Interviewer: What chemical problem does this site on the large ribosomal subunit protein uL22 pose?

Designer: It is a mostly helical surface where small and branched nonpolar side chains lie among charged and polar ones. A binder has to cover the greasy parts while offering hydrogen bonds to the polar groups it takes out of water.

Interviewer: The target sequence is: MQAKAVARTVRIAPRKARLVMDLIRGKQVGEAVSILNLTPRAASPIIEKVLKSAIANAEHNYEMDANNLVISQAFVDEGPTLKRFRPRAMGRASQINKRTSHITIVVSEKKEG

The starting binder, a nanobody, is: QVQLVETGGGLVQPGGSLRLSCTASGFLFLLYNMNWVRQAPGKGLEWLSGIKYNGSETSYADSVKGRFTISRDNAKNTLYLQMNSLQPDDTAVYFCARASILSDGSSLEGLVYWGQGTQVTVSS

Here is the predicted structure of the unmutated complex.
Amino acid sequence: MQAKAVARTVRIAPRKARLVMDLIRGKQVGEAVSILNLTPRAASPIIEKVLKSAIANAEHNYEMDANNLVISQAFVDEGPTLKRFRPRAMGRASQINKRTSHITIVVSEKKEG
Amino acid sequence: QVQLVETGGGLVQPGGSLRLSCTASGFLFLLYNMNWVRQAPGKGLEWLSGIKYNGSETSYADSVKGRFTISRDNAKNTLYLQMNSLQPDDTAVYFCARASILSDGSSLEGLVYWGQGTQVTVSS
Repeated sequence: MQAKAVARTVRIAPRKARLVMDLIRGKQVGEAVSILNLTPRAASPIIEKVLKSAIANAEHNYEMDANNLVISQAFVDEGPTLKRFRPRAMGRASQINKRTSHITIVVSEKKEG
Repeated sequence: QVQLVETGGGLVQPGGSLRLSCTASGFLFLLYNMNWVRQAPGKGLEWLSGIKYNGSETSYADSVKGRFTISRDNAKNTLYLQMNSLQPDDTAVYFCARASILSDGSSLEGLVYWGQGTQVTVSS
């Protein structure tokens, strides 16, 4: 009775991704898409794509109705840190760490309480 | 169940204008990209125009660019096609079509649900 989508190694820091995920956790999927469209963060379009993938999985695999879907789980795991080097004056280089995230969204049919 | 109902077709003289409407029900309209497609008598399907779910981007086939304008009103669950400068070659059945939720396409691919169509006839 649930469908999941995962985006692995997304180039967004986990803390930044979690701020946006917190806004949509527990919402109906239509409301969540509206929130994401109104949230001007780099993570918003990425999370929207993951949410739409979860909805597609629900419709394709289980013939669920999107009108009845809620976001039952929404979480971010830390992915690998990508190491980059930037040239500096006097022949030196500095290391720049780019954090990544694994974004998981699970949608489930709404149940009466 | 998904329903798409086109209205606004009819007979018009060359150079005239028509506005087509497509009313959607049975699904969350605001989640889906929408498209207009036509089929002329004895011809195959021709993709005309697409619009993103939030209205932020539109696309057009070269054959209608500059003459047709796609729009949507998510509060009314309605898709529109404003057709100007109509010519006899525009005579066709016009269909409203819903893309799959993953489709970024402005083409016939990924169009899953279709309306019954509305006839547009451009004749002197």

Numbering runs sequentially along each chain and follows no antibody scheme. Where do the outcomes come from?

Designer: Structures and outcomes alike are computed, not measured, with each effect coming from a comparison of modelled interfaces. Every variant carries mutations in the binder and is judged against its parent, the best design so far.

Interviewer: What does L to H at position 30, in CDR1, do?

Designer: This variant is predicted to bind worse, so the parent stays. The binder's L30 rests against the target's G30, while the histidine variant has no reliable placement. Losing a nonpolar contact may matter in this parent, but that is an inference.

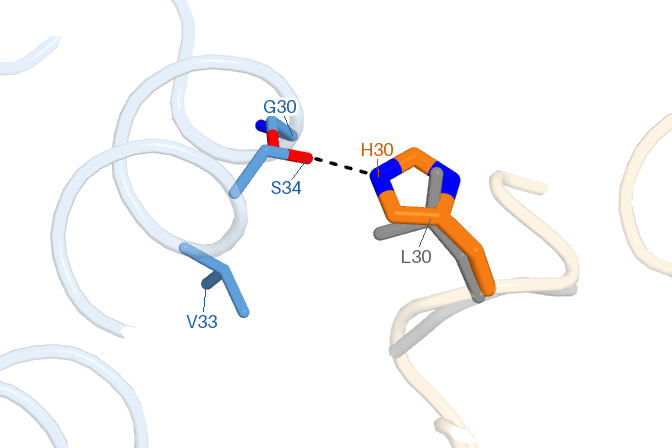
L to H at position 30, with the old side chain gray, the new one orange and target G30, V33 and S34 blue. In every panel, a dashed line is a polar contact in that particular model; the description keeps to bonds found in a majority of the models.

Interviewer: How about L to T at position 31 with L to W at position 102?

Designer: The calculation disfavors the pair. In the parent, L31 in CDR1 meets the target's V33, and L102 in CDR3 lies against its K52 and A56. Threonine offers less nonpolar surface and tryptophan needs more room, but without a dependable model of the complex neither can be singled out.

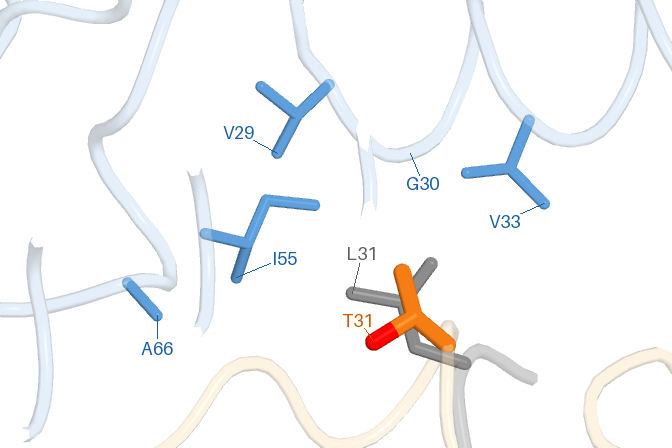
L to T at position 31, near target V33 and I55.

Interviewer: And L to I at position 31 with L to M at position 108?

Designer: This variant is predicted to bind better and becomes the parent. I31 keeps the contact with the target's V33, and position 108 in CDR3 has no steady contact before or after. The binder's I101 even loses its contact with the target's I55. Isoleucine branches closer to the backbone and might settle CDR1 differently, but the contacts don't explain the gain or assign it to either mutation.

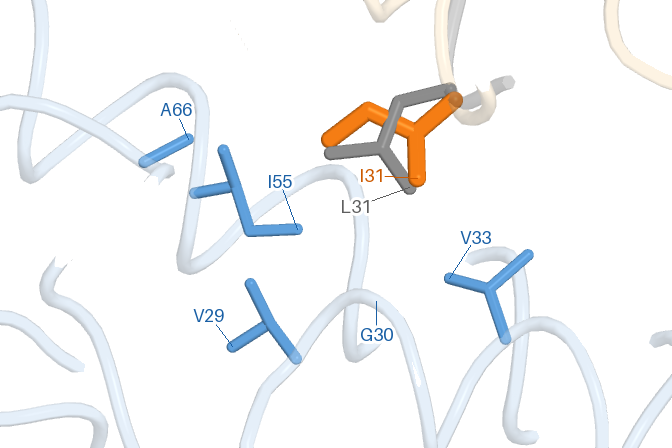
L to I at position 31, near target V29, V33 and I55.

Interviewer: What about I to V at position 31, Y to K at position 53 and L to E at position 102?

Designer: Together they are predicted to diminish binding greatly, and the binder's placement becomes uncertain. The parent's Y53, in CDR2, lies against the target's V33 and K52 and hydrogen bonds to its E48. Lysine removes that ring, valine shortens the side chain meeting V33, and glutamate puts a charge where leucine covers the target's A56. Any of these could contribute.

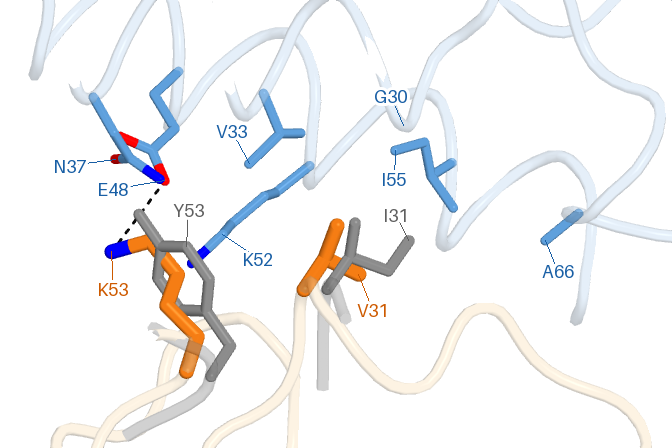
Y to K at position 53 and I to V at position 31, with target V33, E48 and K52.

Interviewer: What happens with I to W at position 101 alone?

Designer: It is strongly disfavored by the calculation. I101, in CDR3, sits against the target's K52 and A56, a helical turn apart. With tryptophan no trustworthy arrangement emerges, which suggests that its broad, rigid ring fits poorly against this helix.

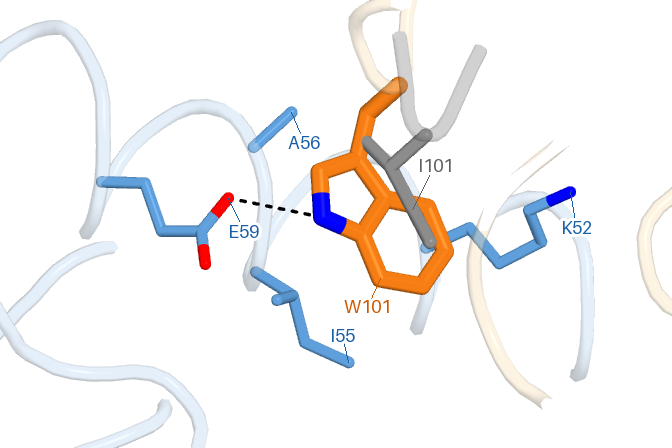
I to W at position 101, beside target K52, I55 and A56.

Interviewer: And G to D at position 26 with R to M at position 98?

Designer: Predicted binding is about unchanged, and the parent is kept. The binder's G26 grazes the target's D65 and N67, and aspartate grazes only N67. Methionine gives up R98's faint contact with the target's E59, while I101 regains the target's I55. The mutations may each matter little, or they may offset each other.

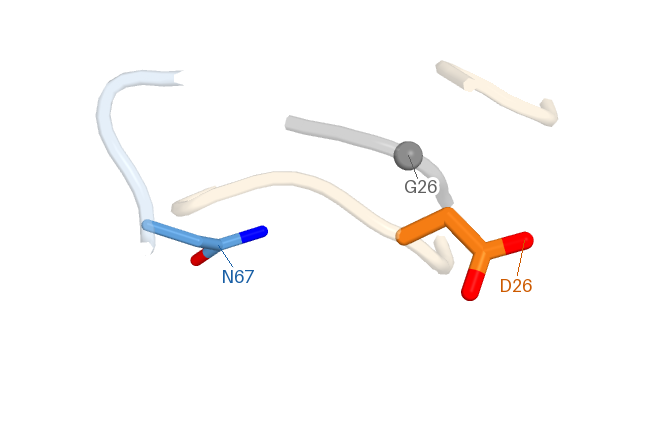
G to D at position 26, beside target N67.

Interviewer: Take L to N at position 30, I to L at position 31 and N to D at position 54.

Designer: That variant is predicted to bind far worse, with no clear docking arrangement. The parent's L30 and I31 cover the target's G30 and V33, and its N54 hydrogen bonds to the target's N37. Aspartate cannot donate a side-chain hydrogen bond as asparagine can, and it adds a charge. That is a plausible cost, though the CDR1 mutations may share the blame.

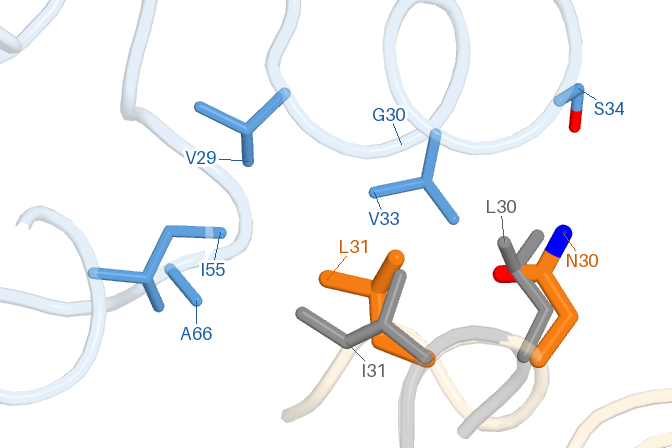
I to L at position 31 and L to N at position 30, with target G30, V33 and S34.

Interviewer: What of I to L at position 31, E to D at position 57 and L to T at position 102?

Designer: These are predicted to diminish binding, and the new contacts can't be read reliably. The binder's E57 has no steady partner, so suspicion falls more on the other mutations. One reverses the isoleucine at the target's V33, and the other puts a smaller, more polar side chain by its A56.

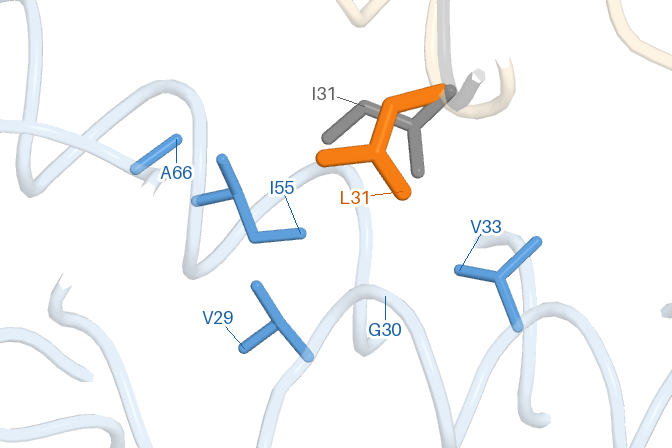
I to L at position 31, near target V33, I55 and A66.

Interviewer: How does N to D at position 54 fare with I to P at position 101?

Designer: The calculation disfavors it heavily and settles on no clear complex. Both the hydrogen bond to the target's N37 and the contact with its K52 and A56 are at stake. Proline also restricts the backbone and could reshape CDR3, but the effects can't be separated.

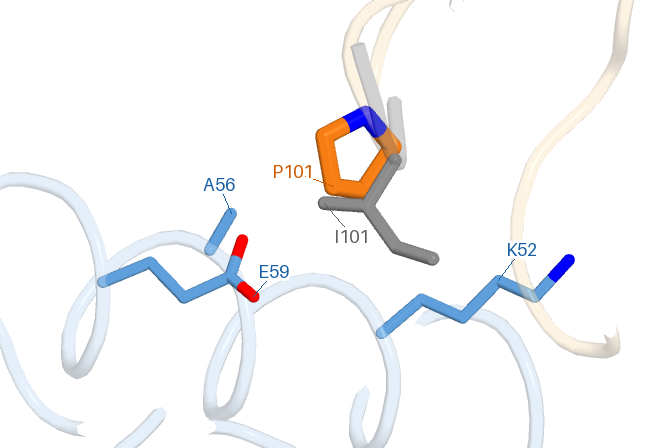
I to P at position 101, beside target K52, A56 and E59.

Interviewer: And G to K at position 26, L to I at position 28 and I to V at position 31?

Designer: This combination is predicted to bind worse. In the parent, G26 and L28 only brush the target, including its loop around N67, while I31 contacts its V33. The variant's placement is uncertain. Replacing a flexible glycine and reshaping nearby side chains may disturb how CDR1 lies.

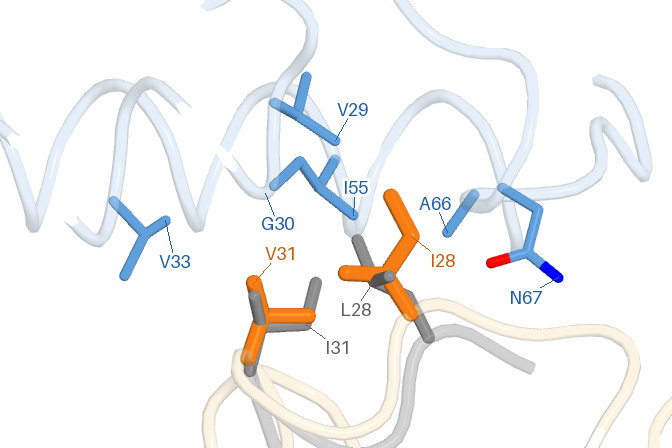
L to I at position 28 and I to V at position 31, with target V33, A66 and N67.

Interviewer: What about Y to F at position 32 with R to H at position 98?

Designer: Predicted binding is greatly diminished, and no firm structure results. The binder's Y32 hydrogen bonds to the target's E59, which R98 also lightly touches. Phenylalanine lacks the hydroxyl and histidine is mostly uncharged, so the carboxylate probably loses both a donor and a positive neighbor.

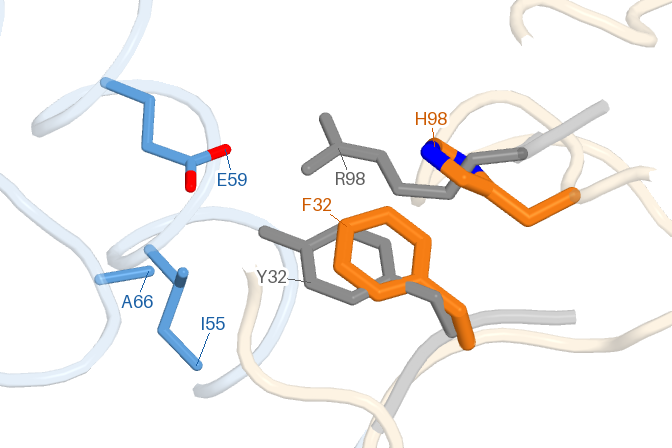
Y to F at position 32 and R to H at position 98, with target I55, E59 and A66.

Interviewer: Consider I to L at position 31, Y to L at position 53 and I to V at position 101.

Designer: The variant is predicted to bind far worse and can't be placed with confidence. Leucine cannot reproduce Y53's hydrogen bond to the target's E48, and valine has less reach toward its K52 and A56. All the replacements are hydrophobic, so greasiness alone seems insufficient here.

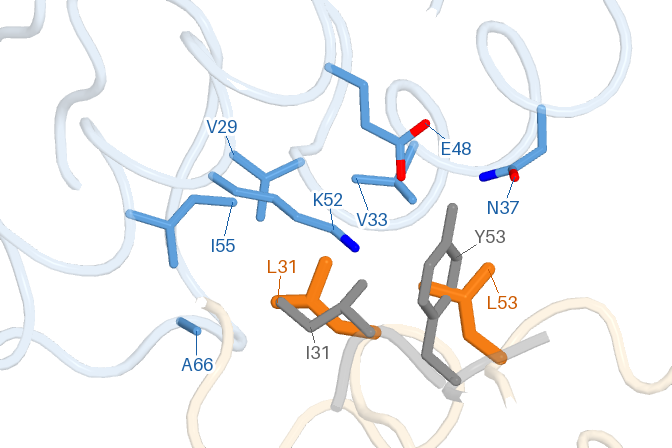
I to L at position 31 and Y to L at position 53, with target V33, N37, E48 and K52.

Interviewer: And I to L at position 31 with Y to R at position 32?

Designer: The pair is strongly disfavored by the calculation. Arginine could in principle replace Y32's hydrogen bond to the target's E59 with a salt bridge, but no dependable structure supports that. Tyrosine's rigid ring may position its donor better, although the mutation beside the target's V33 may also contribute.

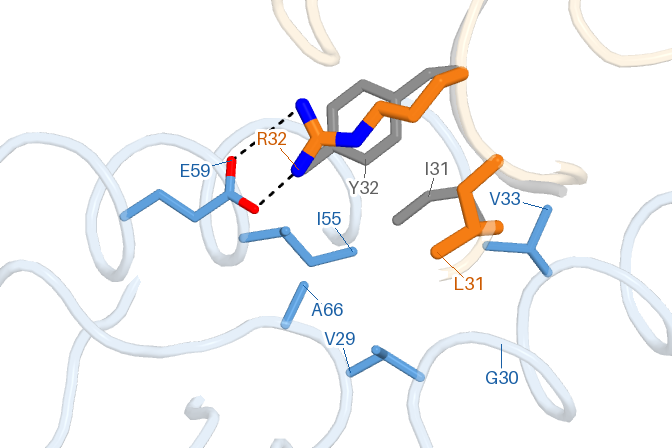
I to L at position 31 and Y to R at position 32, with target V33, I55 and E59.

Interviewer: What comes of L to N at position 30, I to W at position 31 and Y to I at position 53?

Designer: They are predicted to diminish binding sharply, leaving the new contacts unknown. Asparagine makes the side chain by the target's G30 polar, tryptophan may crowd its V33, and isoleucine has no hydroxyl for its E48. Their shares of the loss are unresolved.

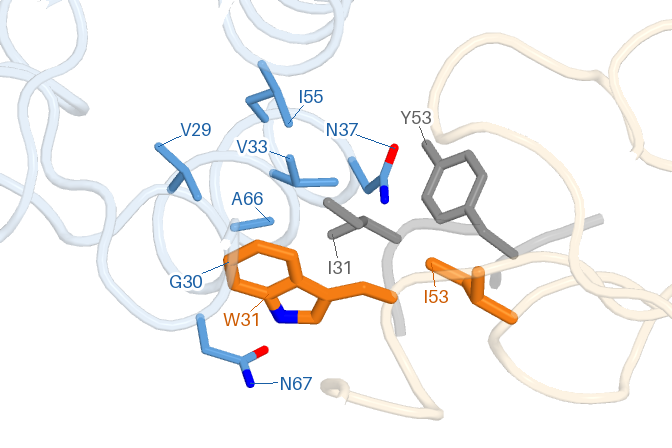
I to W at position 31 and Y to I at position 53, with target V33, N37 and I55.

Interviewer: What does L to V at position 28 do by itself?

Designer: That variant is predicted to bind worse, with an uncertain placement. L28 only skims the target's V29, G30, A66 and N67, so its contacts explain little. Valine may be too short to reach them, or its branching may alter the loop.

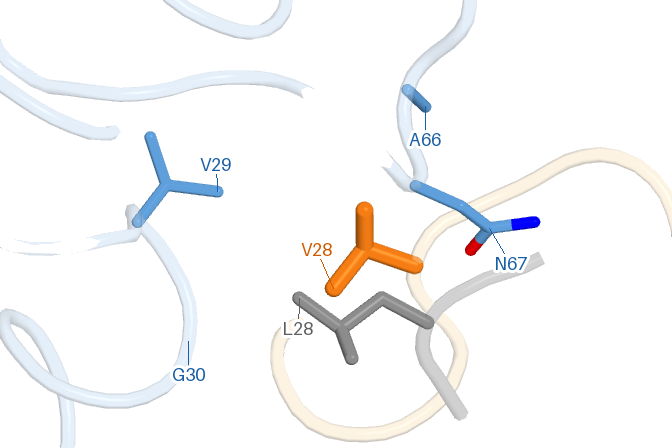
L to V at position 28, near target V29, G30, A66 and N67.

Interviewer: And R to E at position 98?

Designer: The calculation disfavors it by a wide margin and yields no reliable complex. R98 makes only glancing contact with the target's E59, and the variant with methionine here is about level with the parent. I infer that placing a negative charge near E59 costs more than losing arginine, though an effect on CDR3's shape is also possible.

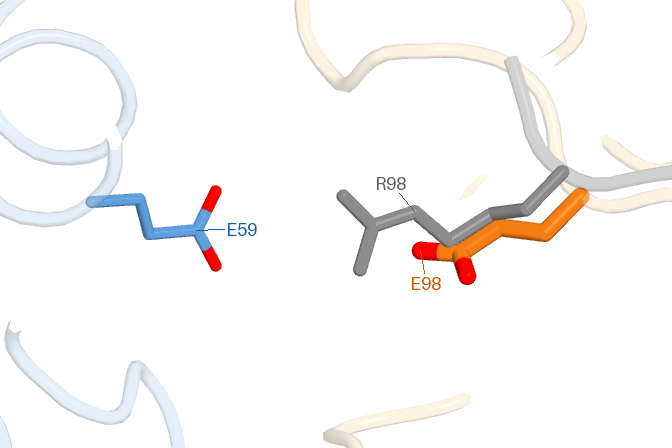
R to E at position 98, beside target E59.

Interviewer: How about L to Q at position 102?

Designer: This mutation is predicted to diminish binding. Leucine sits snugly against the target's A56, whereas glutamine hardly reaches it. Alanine's methyl group offers an amide no hydrogen bond, so a nonpolar partner probably suits it better.

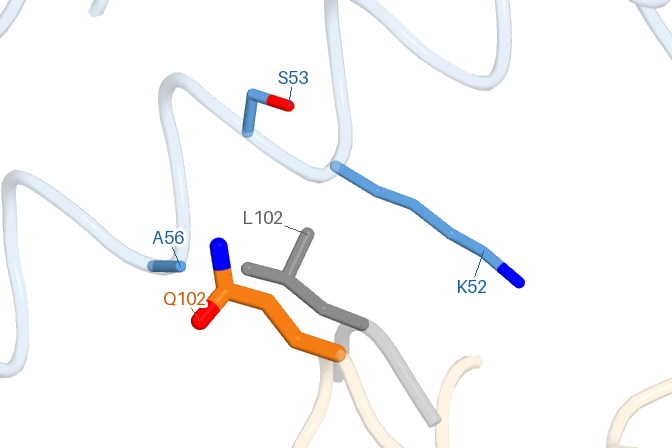
L to Q at position 102, beside target K52, S53 and A56.

Interviewer: What does L to H at position 30 do in the current parent, which carries I31 and M108?

Designer: Here it is predicted to boost binding, and it is carried forward. H30 keeps the contact with the target's G30 and adds hydrogen bonds to that residue's backbone and to the target's S34. The backbone of the binder's G26 also gains a hydrogen bond to the target's N67. A flat polar ring plausibly suits the backbone that glycine leaves exposed. Yet the same mutation is disfavored in the starting design, so its benefit appears to depend on I31, M108 or both. The adjacent I31 is the likelier influence, but no variant isolates it.

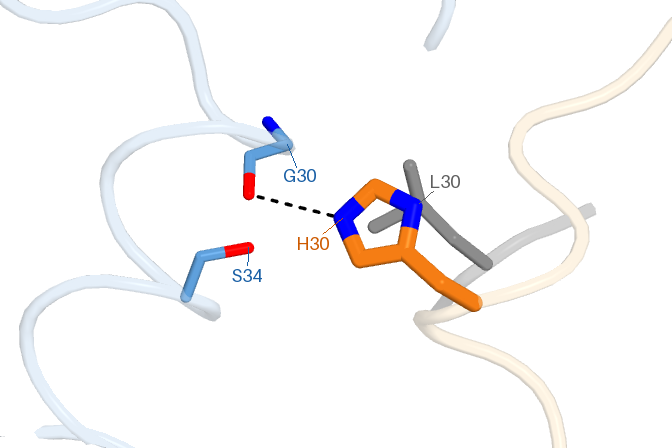
L to H at position 30, beside target G30 and S34.

Interviewer: And S to A at position 100, S to A at position 103 and G to F at position 105?

Designer: This variant is favored by the calculation and becomes the parent. None of the new CDR3 residues touches the target steadily, and S100's faint contact with the target's H60 disappears. The binder's L102, however, gains a contact with the target's S53. The mutations may shift or stiffen the loop, but that is conjecture, and none earns the credit alone.

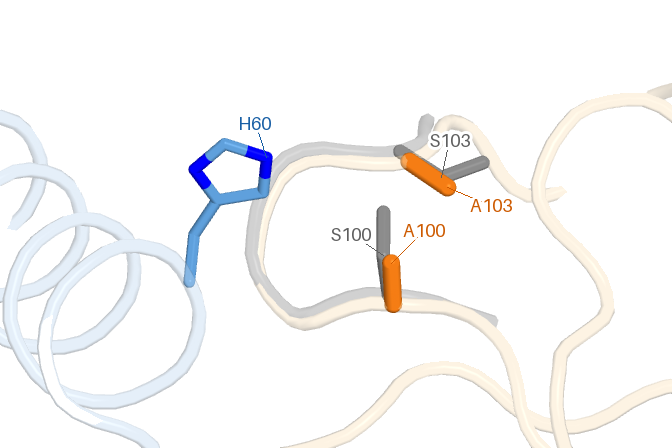
S to A at position 100 and S to A at position 103, with target H60.

Interviewer: Which design comes out best overall?

Designer: That one, which carries H30, I31, A100, A103, F105 and M108. It is predicted to bind far better than the starting design, though its modelled interface is only moderately confident.

Its sequence is: QVQLVETGGGLVQPGGSLRLSCTASGFLFHIYNMNWVRQAPGKGLEWLSGIKYNGSETSYADSVKGRFTISRDNAKNTLYLQMNSLQPDDTAVYFCARAAILADFSSMEGLVYWGQGTQVTVSS

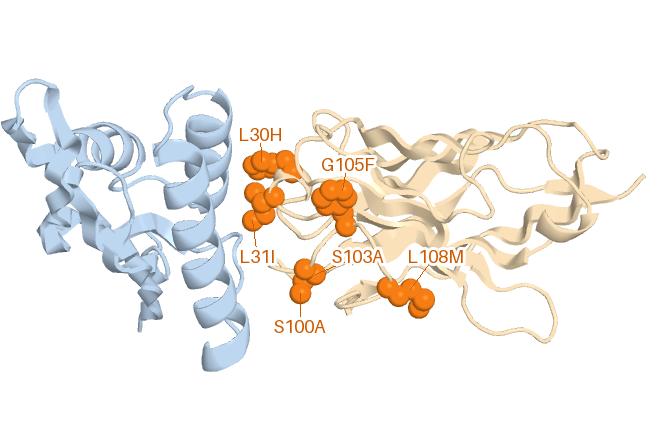
The whole final complex, with the target pale blue, the binder pale orange and the side chains that differ from the start as orange spheres.

Interviewer: So what does this target want from a binder?

Designer: The predictions favor medium-sized aliphatic side chains against the helices: I31 on the target's V33, I101 on its K52 and A56, and L102 on its K52, S53 and A56. The binder's L28 covers the target's loop at A66 and N67.

Around these, they favor well-placed hydrogen-bonding groups: Y32 for the target's E59, Y53 for its N37 and E48, and N54 for its N37. Support for those residues comes from modelled contacts and combined mutations only. H30 is favored at the target's G30 and S34 once I31 and M108 are present, so a rejected mutation can deserve another look in a new parent. CDR3 residues away from the target also appear to matter.

The clearest things the predictions say to avoid are tryptophan's bulk at position 101, a negative charge at position 98, polar glutamine at position 102 and the shorter valine at position 28. Combinations that strip the hydrogen-bond donors from positions 32, 53 or 54 are strongly disfavored too.